Biochemist: The target is a bacterial XRE family transcriptional regulator: MSAQIIELNGTPAFAVVPMDEWTALLERLETLQDIADAKEARQEESLPVEFVERLLSGESPLKVWRGHRGLTLQALAEQVGCTRQMLSMIENGKATPSADLLARLAAALGCDMDDLHAG

The starting minibinder is: SELKNIFYVKKDPYTIRKFPDGVKILRIVVRDIKTGKAKVTNIDVGSKEGARRLIKLFREKGLVSDIDYENIIKIIDEL

The two are predicted to dock like this:
Amino acid sequence: MSAQIIELNGTPAFAVVPMDEWTALLERLETLQDIADAKEARQEESLPVEFVERLLSGESPLKVWRGHRGLTLQALAEQVGCTRQMLSMIENGKATPSADLLARLAAALGCDMDDLHAG
Amino acid sequence: SELKNIFYVKKDPYTIRKFPDGVKILRIVVRDIKTGKAKVTNIDVGSKEGARRLIKLFREKGLVSDIDYENIIKIIDEL
Repeated sequence: MSAQIIELNGTPAFAVVPMDEWTALLERLETLQDIADAKEARQEESLPVEFVERLLSGESPLKVWRGHRGLTLQALAEQVGCTRQMLSMIENGKATPSADLLARLAAALGCDMDDLHAG
Repeated sequence: SELKNIFYVKKDPYTIRKFPDGVKILRIVVRDIKTGKAKVTNIDVGSKEGARRLIKLFREKGLVSDIDYENIIKIIDEL
């Protein structure tokens, strides 16, 4: 990279670079950021293909995640402080959880709230 | 669903790891353009056939473009 440096009070303050070099630098920075973010997010858990297929078929995300964690409706309800019937209604599309309940469900299942939201 | 939140970075949205005993993990990196956060999802595909099946399903559901599909299939076939 070739650049002219403009100093203020003896300290480098600005650089003048050709726009094609500037654009390439920004693209490289974005790529390095993506790699660093993926490493920092560090996800060691592997999801089975069947899990992904169930989600794509339109099965309830709550049901798919609960089954992946090996939890019964009763056990999950006890962990998050709601009724088994409420969770059953959510899994069957008969009820929409509050934001607070959704957050507690995500924490109990070890996933993000967005993973449980249908859209 | 979880897969509706997959955001494609034109460079390297997918990686497939080759292990001594074959293809085991399809790694998907998704970056939310607005927040800049990345989410990594590892999918245990078990074999080249499993990987092809999953990528074909992604294409059918509109999660992967035809161009990305072709490129990913080439990568799988070369492993």

Where do they meet?

Structural biologist: The binder's fourth strand pairs with the backbone of target Leu47, while its first helix covers target Val49, Val52 and Leu56. Binder Arg31 forms a salt bridge with target Asp37, and binder Lys39 with target Asp112 and Asp115. Every structure and binding effect here is computed, not measured. The baseline is the best design so far, and mutations are always in the binder.

Biochemist: Do asparagine in place of Gly36, phenylalanine in place of Val40 and tryptophan in place of Ile43 help or hurt?

Structural biologist: They hurt, in the prediction, and leave no reliable pose. Ile43 fits against target Val49 and Val52, where tryptophan may be too bulky.

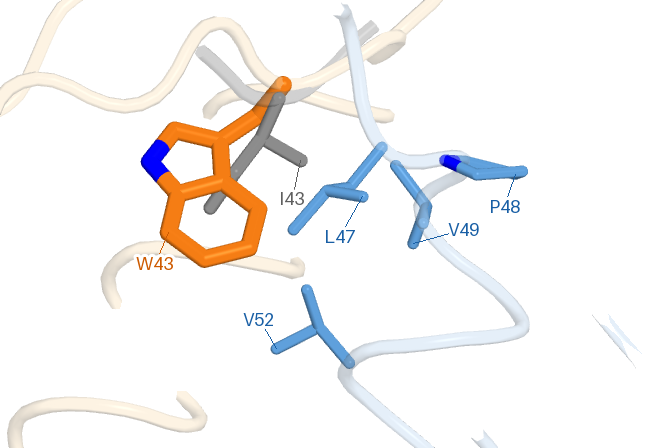
Tryptophan (orange) in place of Ile43 (gray), overlaid on the baseline pose near target Val49 and Val52 (blue). Each close-up shows one of several predicted models, with close polar atoms joined by dashes; the text follows the consensus of the predictions, so the two can differ.

Biochemist: How's binding affected by proline in place of Ala38 and valine in place of Ile43?

Structural biologist: It isn't, really, as modelled. The pose shifts and proline gives up alanine's contact with target Asp37, while valine still reaches target Val49 and Val52.

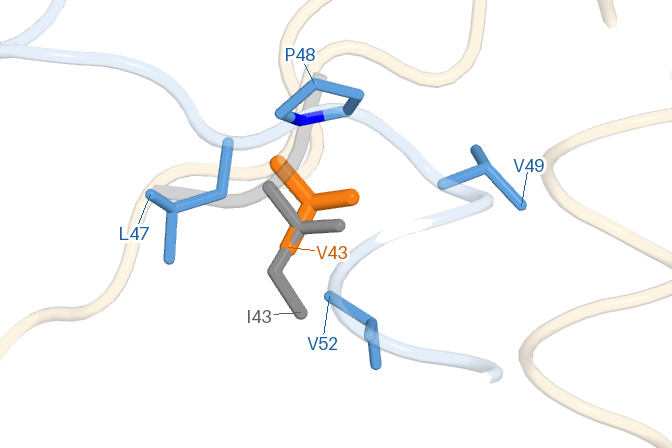
Valine in place of Ile43 near target Val49 and Val52, with the old binder overlaid on the new pose.

Biochemist: Is the mutant with alanine in place of Val9, leucine in place of Asn42 and glutamine in place of Leu54 predicted to bind more strongly?

Structural biologist: No, more weakly, with an uncertain pose. Leu54 covers target Val49 and Val52, a greasy patch that probably suits polar glutamine poorly.

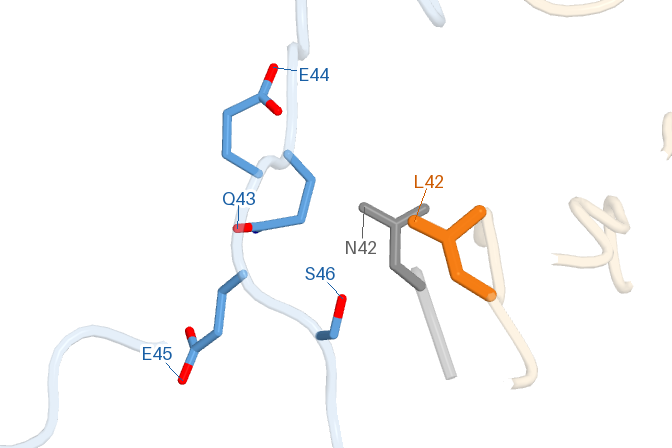
Leucine in place of Asn42, overlaid on the baseline pose near target Glu44 and Ser46.

Biochemist: I'm curious whether histidine in place of Lys11, glutamine in place of Asp44 and phenylalanine in place of Leu57 leave the target more firmly bound.

Structural biologist: No, less firmly, by prediction, and the placement is unreliable. Asp44 pairs with target Leu47 and Leu57 lies against target Glu53 and Leu56; either might be disturbed.

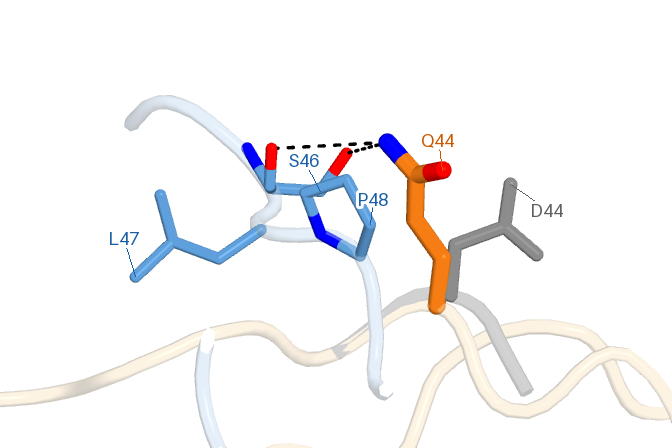
Glutamine in place of Asp44, near target Ser46 and Leu47.

Biochemist: Are leucine in place of Asn5, alanine in place of Asp44 and lysine in place of Val45 tolerated?

Structural biologist: No, predicted affinity is lost, again without a trustworthy pose. Asp44 bonds through its backbone, which alanine retains, so the old contacts don't explain this.

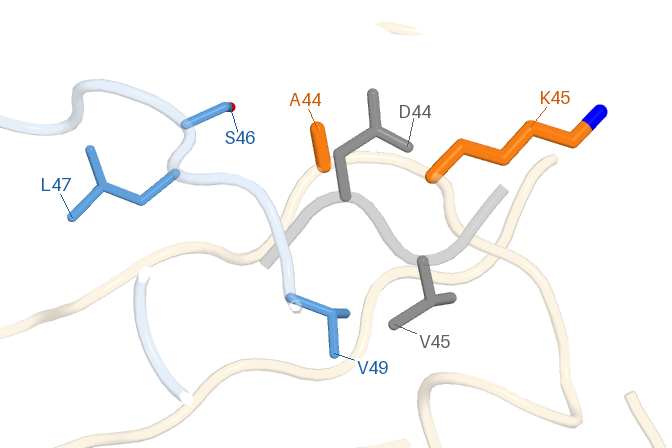
Alanine in place of Asp44 and lysine in place of Val45, near target Leu47 and Val49.

Biochemist: Before I order phenylalanine in place of Asn42, tyrosine in place of Arg53 and tyrosine in place of Leu63, do they hurt?

Structural biologist: No, they're predicted to be essentially neutral. In a shifted pose, Phe42 spreads over target Glu40, Ala41 and Glu44, and Tyr63 meets target Leu56. Those gains may offset Tyr53 trading a salt bridge with target Glu53 for a hydrogen bond and packing.

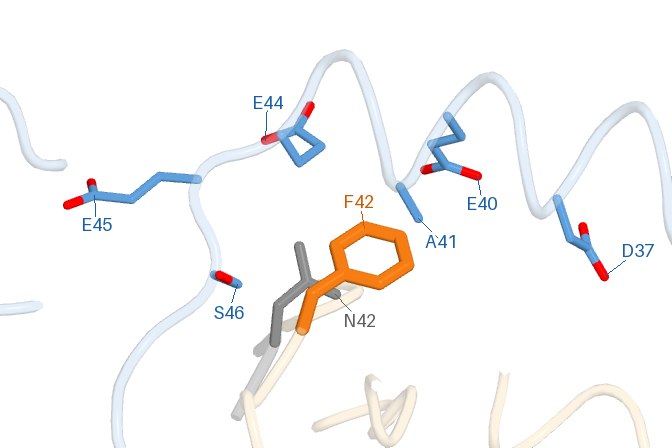
Phenylalanine in place of Asn42 near target Ala41 and Glu44, with the old binder overlaid on the new pose.

Biochemist: Do methionine in place of Lys18, glutamate in place of Asp21 and valine in place of Ile43 help or hurt?

Structural biologist: They help greatly in the prediction, and this becomes the baseline. The pose shifts: Glu21, longer than aspartate, gains a salt bridge with target Arg42, and binder Tyr8 hydrogen-bonds to target Glu30. Val43 keeps its hydrophobic partners, and Met18 makes no lasting contact. The new bridge plausibly matters, but no mutation is isolated.

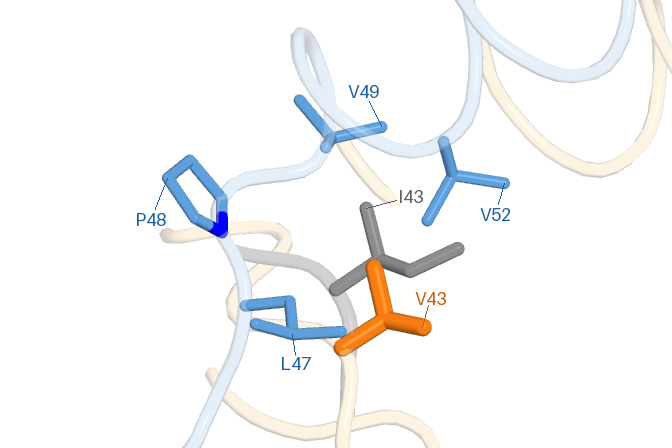
Valine in place of Ile43, near target Val49 and Val52.

Biochemist: How's binding affected by threonine in place of Arg27, proline in place of Leu54 and tyrosine in place of Leu57?

Structural biologist: Negatively, as computed. Thr27 replaces a like-charge encounter with target Arg42 with a hydrogen bond, and Tyr57 still touches target Leu56. But Pro54 loses target Val52 and may distort the binder's helix.

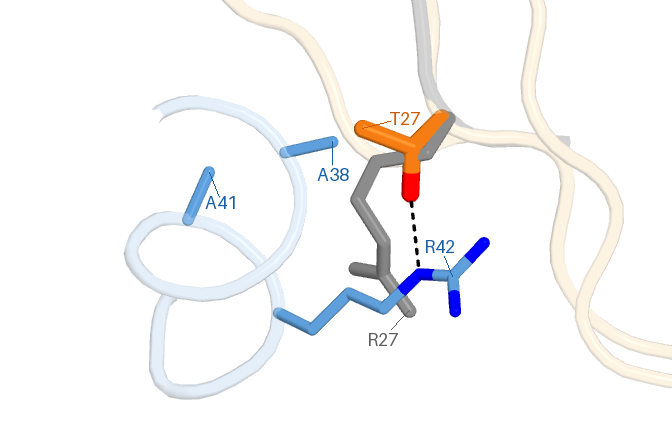
Threonine in place of Arg27, near target Ala38 and Arg42.

Biochemist: Is the mutant with tyrosine in place of Arg17, isoleucine in place of Val43 and valine in place of Ile72 predicted to bind more strongly?

Structural biologist: No, far more weakly. Arg17 hydrogen-bonds to target Thr31 and pairs with target Asp34; uncharged tyrosine lies on target Ala38 and Ala41 instead. Ile43 keeps valine's partners and Val72 has none, so I suspect the lost charge.

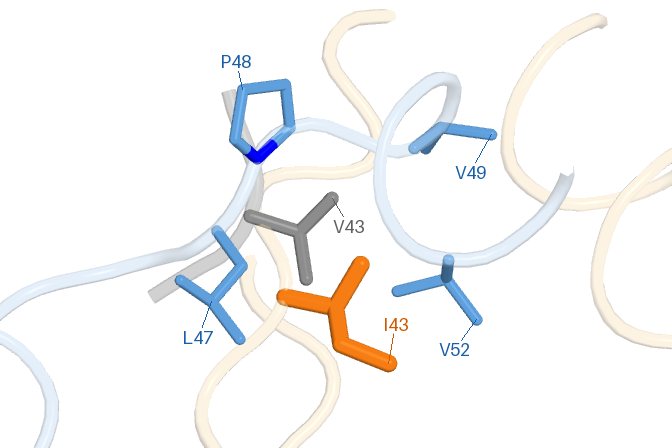
Isoleucine in place of Val43, near target Val49 and Val52.

Biochemist: I'd appreciate your view on whether aspartate in place of Arg27, histidine in place of Val40 and methionine in place of Asn42 tighten the hold.

Structural biologist: No, the predicted hold is much looser. Asp27 only grazes the target, and Met42 cannot make asparagine's hydrogen bonds to the backbone of target Ala41, Glu44 and Glu45. His40 adds contact with target Asp34, apparently without compensating.

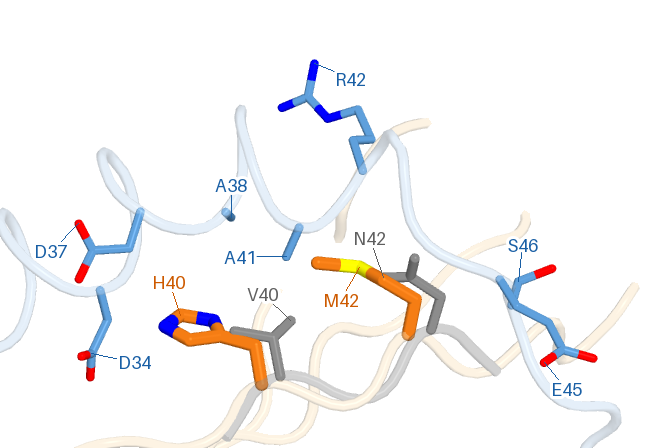
Methionine in place of Asn42 and histidine in place of Val40, near target Asp34, Ala41 and Ser46.

Biochemist: Are histidine in place of Tyr8 and glutamate in place of Asn42 tolerated?

Structural biologist: No, modelled affinity drops. The shorter His8 loses target Glu30. Glu42 bonds to target Ser46 but, lacking an amide to donate hydrogen bonds, gives up asparagine's side-chain links to the target backbone.

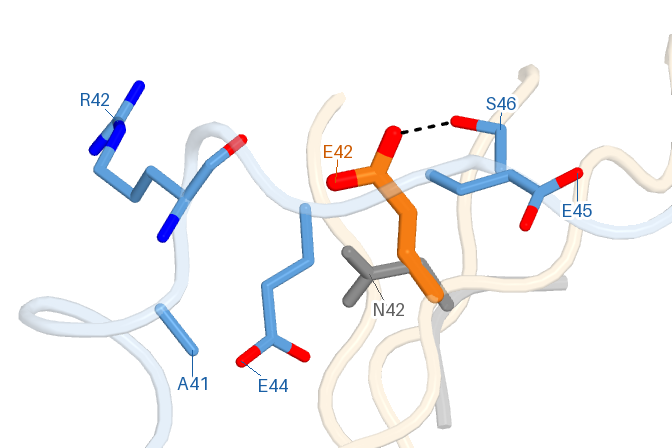
Glutamate in place of Asn42, near target Ala41, Glu45 and Ser46.

Biochemist: Before phenylalanine in place of Tyr8 and arginine in place of Glu21 go on the order sheet, do they hurt?

Structural biologist: Yes, predicted binding suffers. Phe8 lacks the hydroxyl that bonds to target Glu30, and the charge reversal removes the bridge to target Arg42.

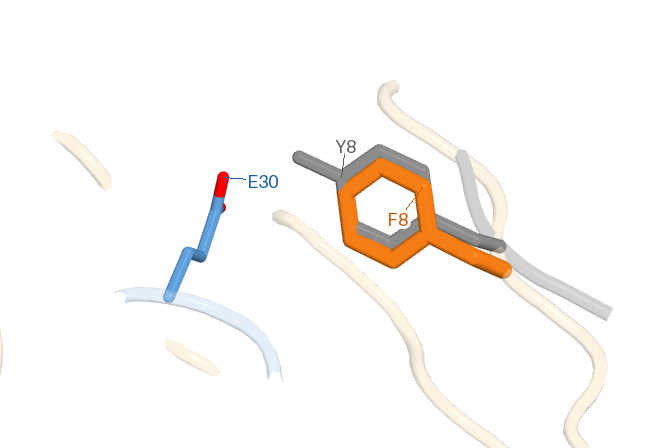
Phenylalanine in place of Tyr8, near target Glu30.

Biochemist: Do glutamate in place of Arg27 and alanine in place of Arg31 help or hurt?

Structural biologist: They hurt badly in the prediction, with no dependable pose. Arg31 bridges to target Asp34 and Asp37, so removing both arginines probably leaves that acidic surface poorly matched.

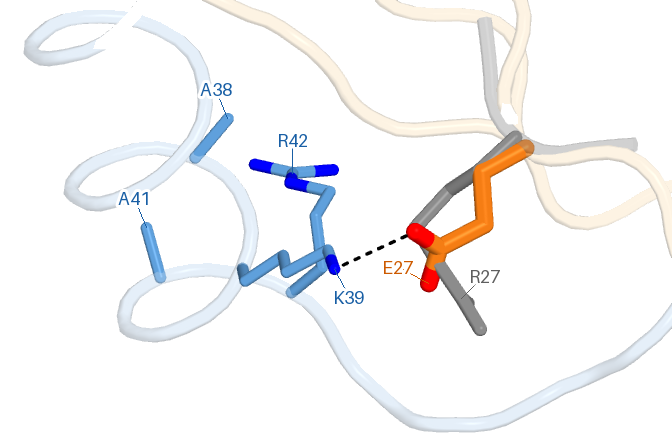
Glutamate in place of Arg27, near target Ala38 and Arg42.

Biochemist: How's binding affected by glutamate in place of Asn5 and leucine in place of Pro20?

Structural biologist: Positively, as modelled, so both carry forward into the baseline. Glu5 just brushes target Thr31, Leu20 has no stable contact, and binder Ser1 gains a backbone hydrogen bond to target Arg42. Other contacts disappear, so the interface doesn't clearly explain the gain.

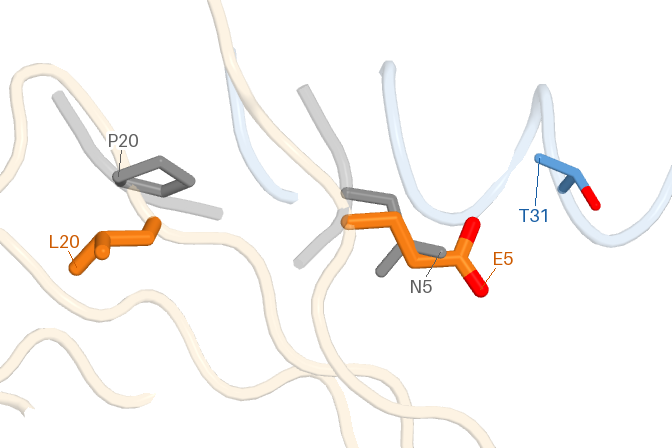
Glutamate in place of Asn5 and leucine in place of Pro20, with target Thr31.

Biochemist: Is the mutant with lysine in place of Tyr8, methionine in place of Val29 and asparagine in place of Lys39 predicted to bind more strongly?

Structural biologist: No, more weakly. Lys8 pairs with target Glu30 and Met29 covers more surface, but neutral Asn39 forfeits the bridges to target Asp112 and Asp115, perhaps the larger cost.

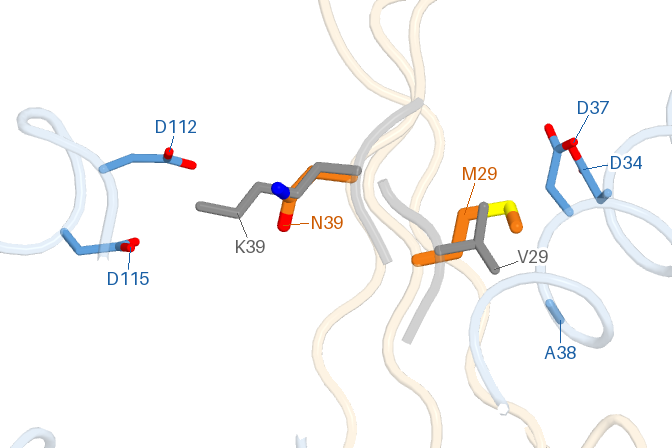
Methionine in place of Val29 and asparagine in place of Lys39, near target Asp34, Asp112 and Asp115.

Biochemist: I wonder whether tyrosine in place of Phe7 and methionine in place of Ile16 leave the target more firmly bound.

Structural biologist: No, about as firmly, by prediction. Neither position engages the target, before or after.

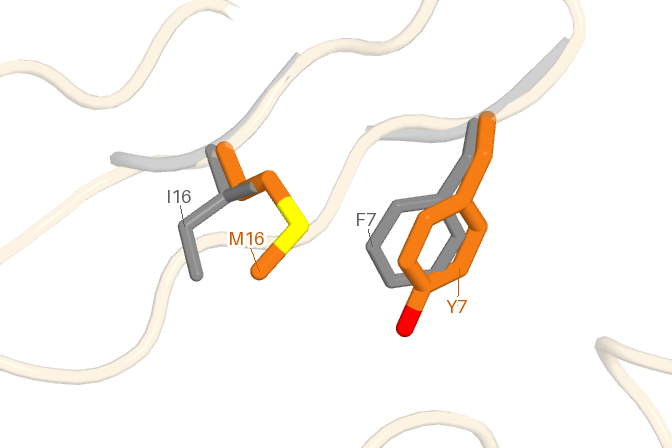
Tyrosine in place of Phe7 and methionine in place of Ile16, with no target residue close enough to draw.

Biochemist: Are serine in place of Thr15 and phenylalanine in place of Leu63 tolerated?

Structural biologist: Yes, with predicted affinity essentially unchanged. Ser15 drops the hydrogen bond to target Glu30, but binder Lys10 pairs with that residue, and Phe63 settles against target Leu56.

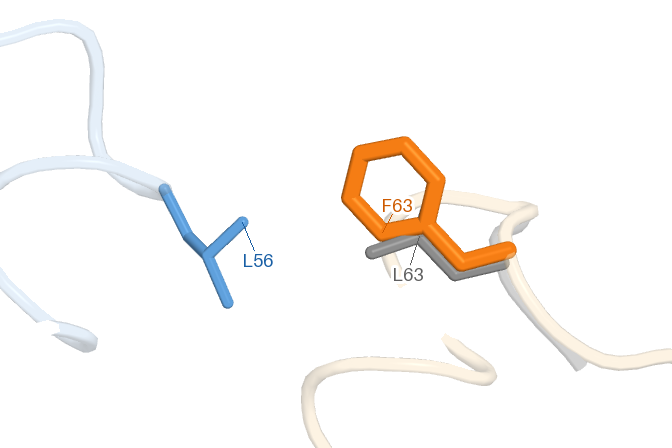
Phenylalanine in place of Leu63, near target Leu56.

Biochemist: Before I order alanine in place of Leu3, serine in place of Thr15 and methionine in place of Arg53, do they hurt?

Structural biologist: No, the computed effect is roughly neutral. Ala3 leaves target Lys39, Ser15 leaves target Glu30, and Met53 loses the bridges to target Glu50 and Glu53. These contacts may be dispensable, or offset by binder Lys10 again reaching target Glu30.

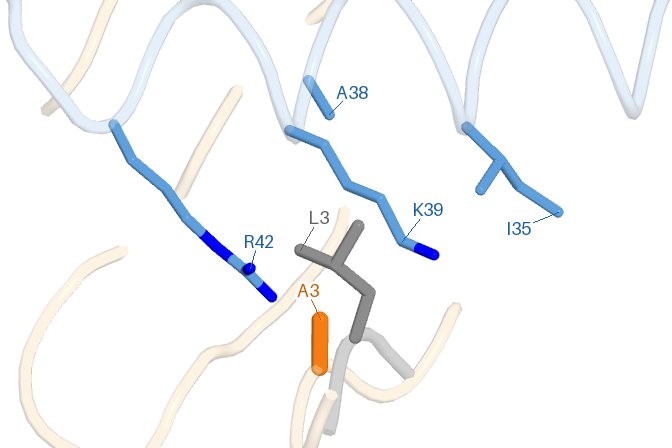
Alanine in place of Leu3, near target Lys39 and Arg42.

Biochemist: Do serine in place of Arg31, histidine in place of Asn42 and tryptophan in place of Leu63 help or hurt?

Structural biologist: They hurt, in the prediction. His42 keeps the strand pairing and Trp63 rests on target Leu56, but Ser31 offers a hydrogen bond to target Asp34 where arginine bridges to both it and target Asp37. That looks the likeliest cost.

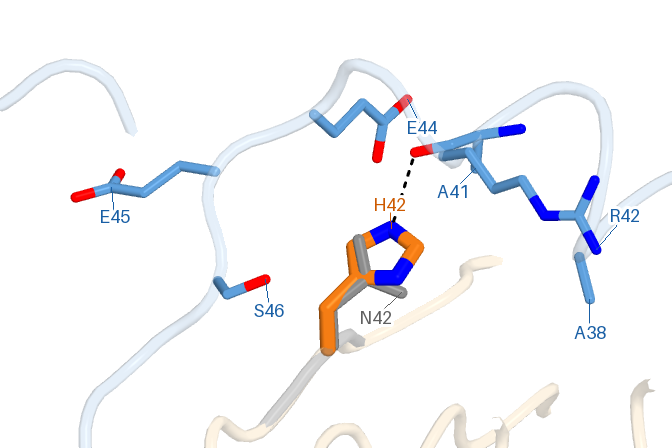
Histidine in place of Asn42, near target Ala41, Glu45 and Ser46.

Biochemist: Which design comes out best?

Structural biologist: The one carrying Glu5, Met18, Leu20, Glu21 and Val43, predicted to bind far better than the start, with a confidently modelled interface: SELKEIFYVKKDPYTIRMFLEGVKILRIVVRDIKTGKAKVTNVDVGSKEGARRLIKLFREKGLVSDIDYENIIKIIDEL

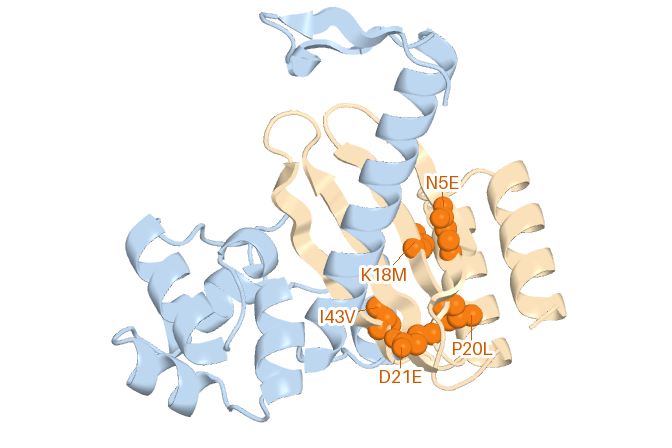
The final complex, target pale blue and binder pale orange, with side chains that differ from the start as orange spheres.

Biochemist: So what does this target want?

Structural biologist: The predictions favor positive charges facing its acids: binder Arg17 and Arg31 at target Glu30, Asp34 and Asp37, and binder Lys39 at target Asp112 and Asp115. They also favor binder Glu21 opposite target Arg42, and binder Tyr8 bonding to target Glu30.

Binder Asn42 and Asp44 pair with the target backbone around Leu47, while the aliphatic binder residues Val43, Leu54 and Leu57 cover target Val49, Val52 and Leu56. Binder positions 15 and 53 look more forgiving.

Mutants fare worse with acids at binder position 27, tryptophan at 43, proline or glutamine at 54, or the charge removed at 17, 31 or 39. Since every mutant combines mutations, each preference remains an inference.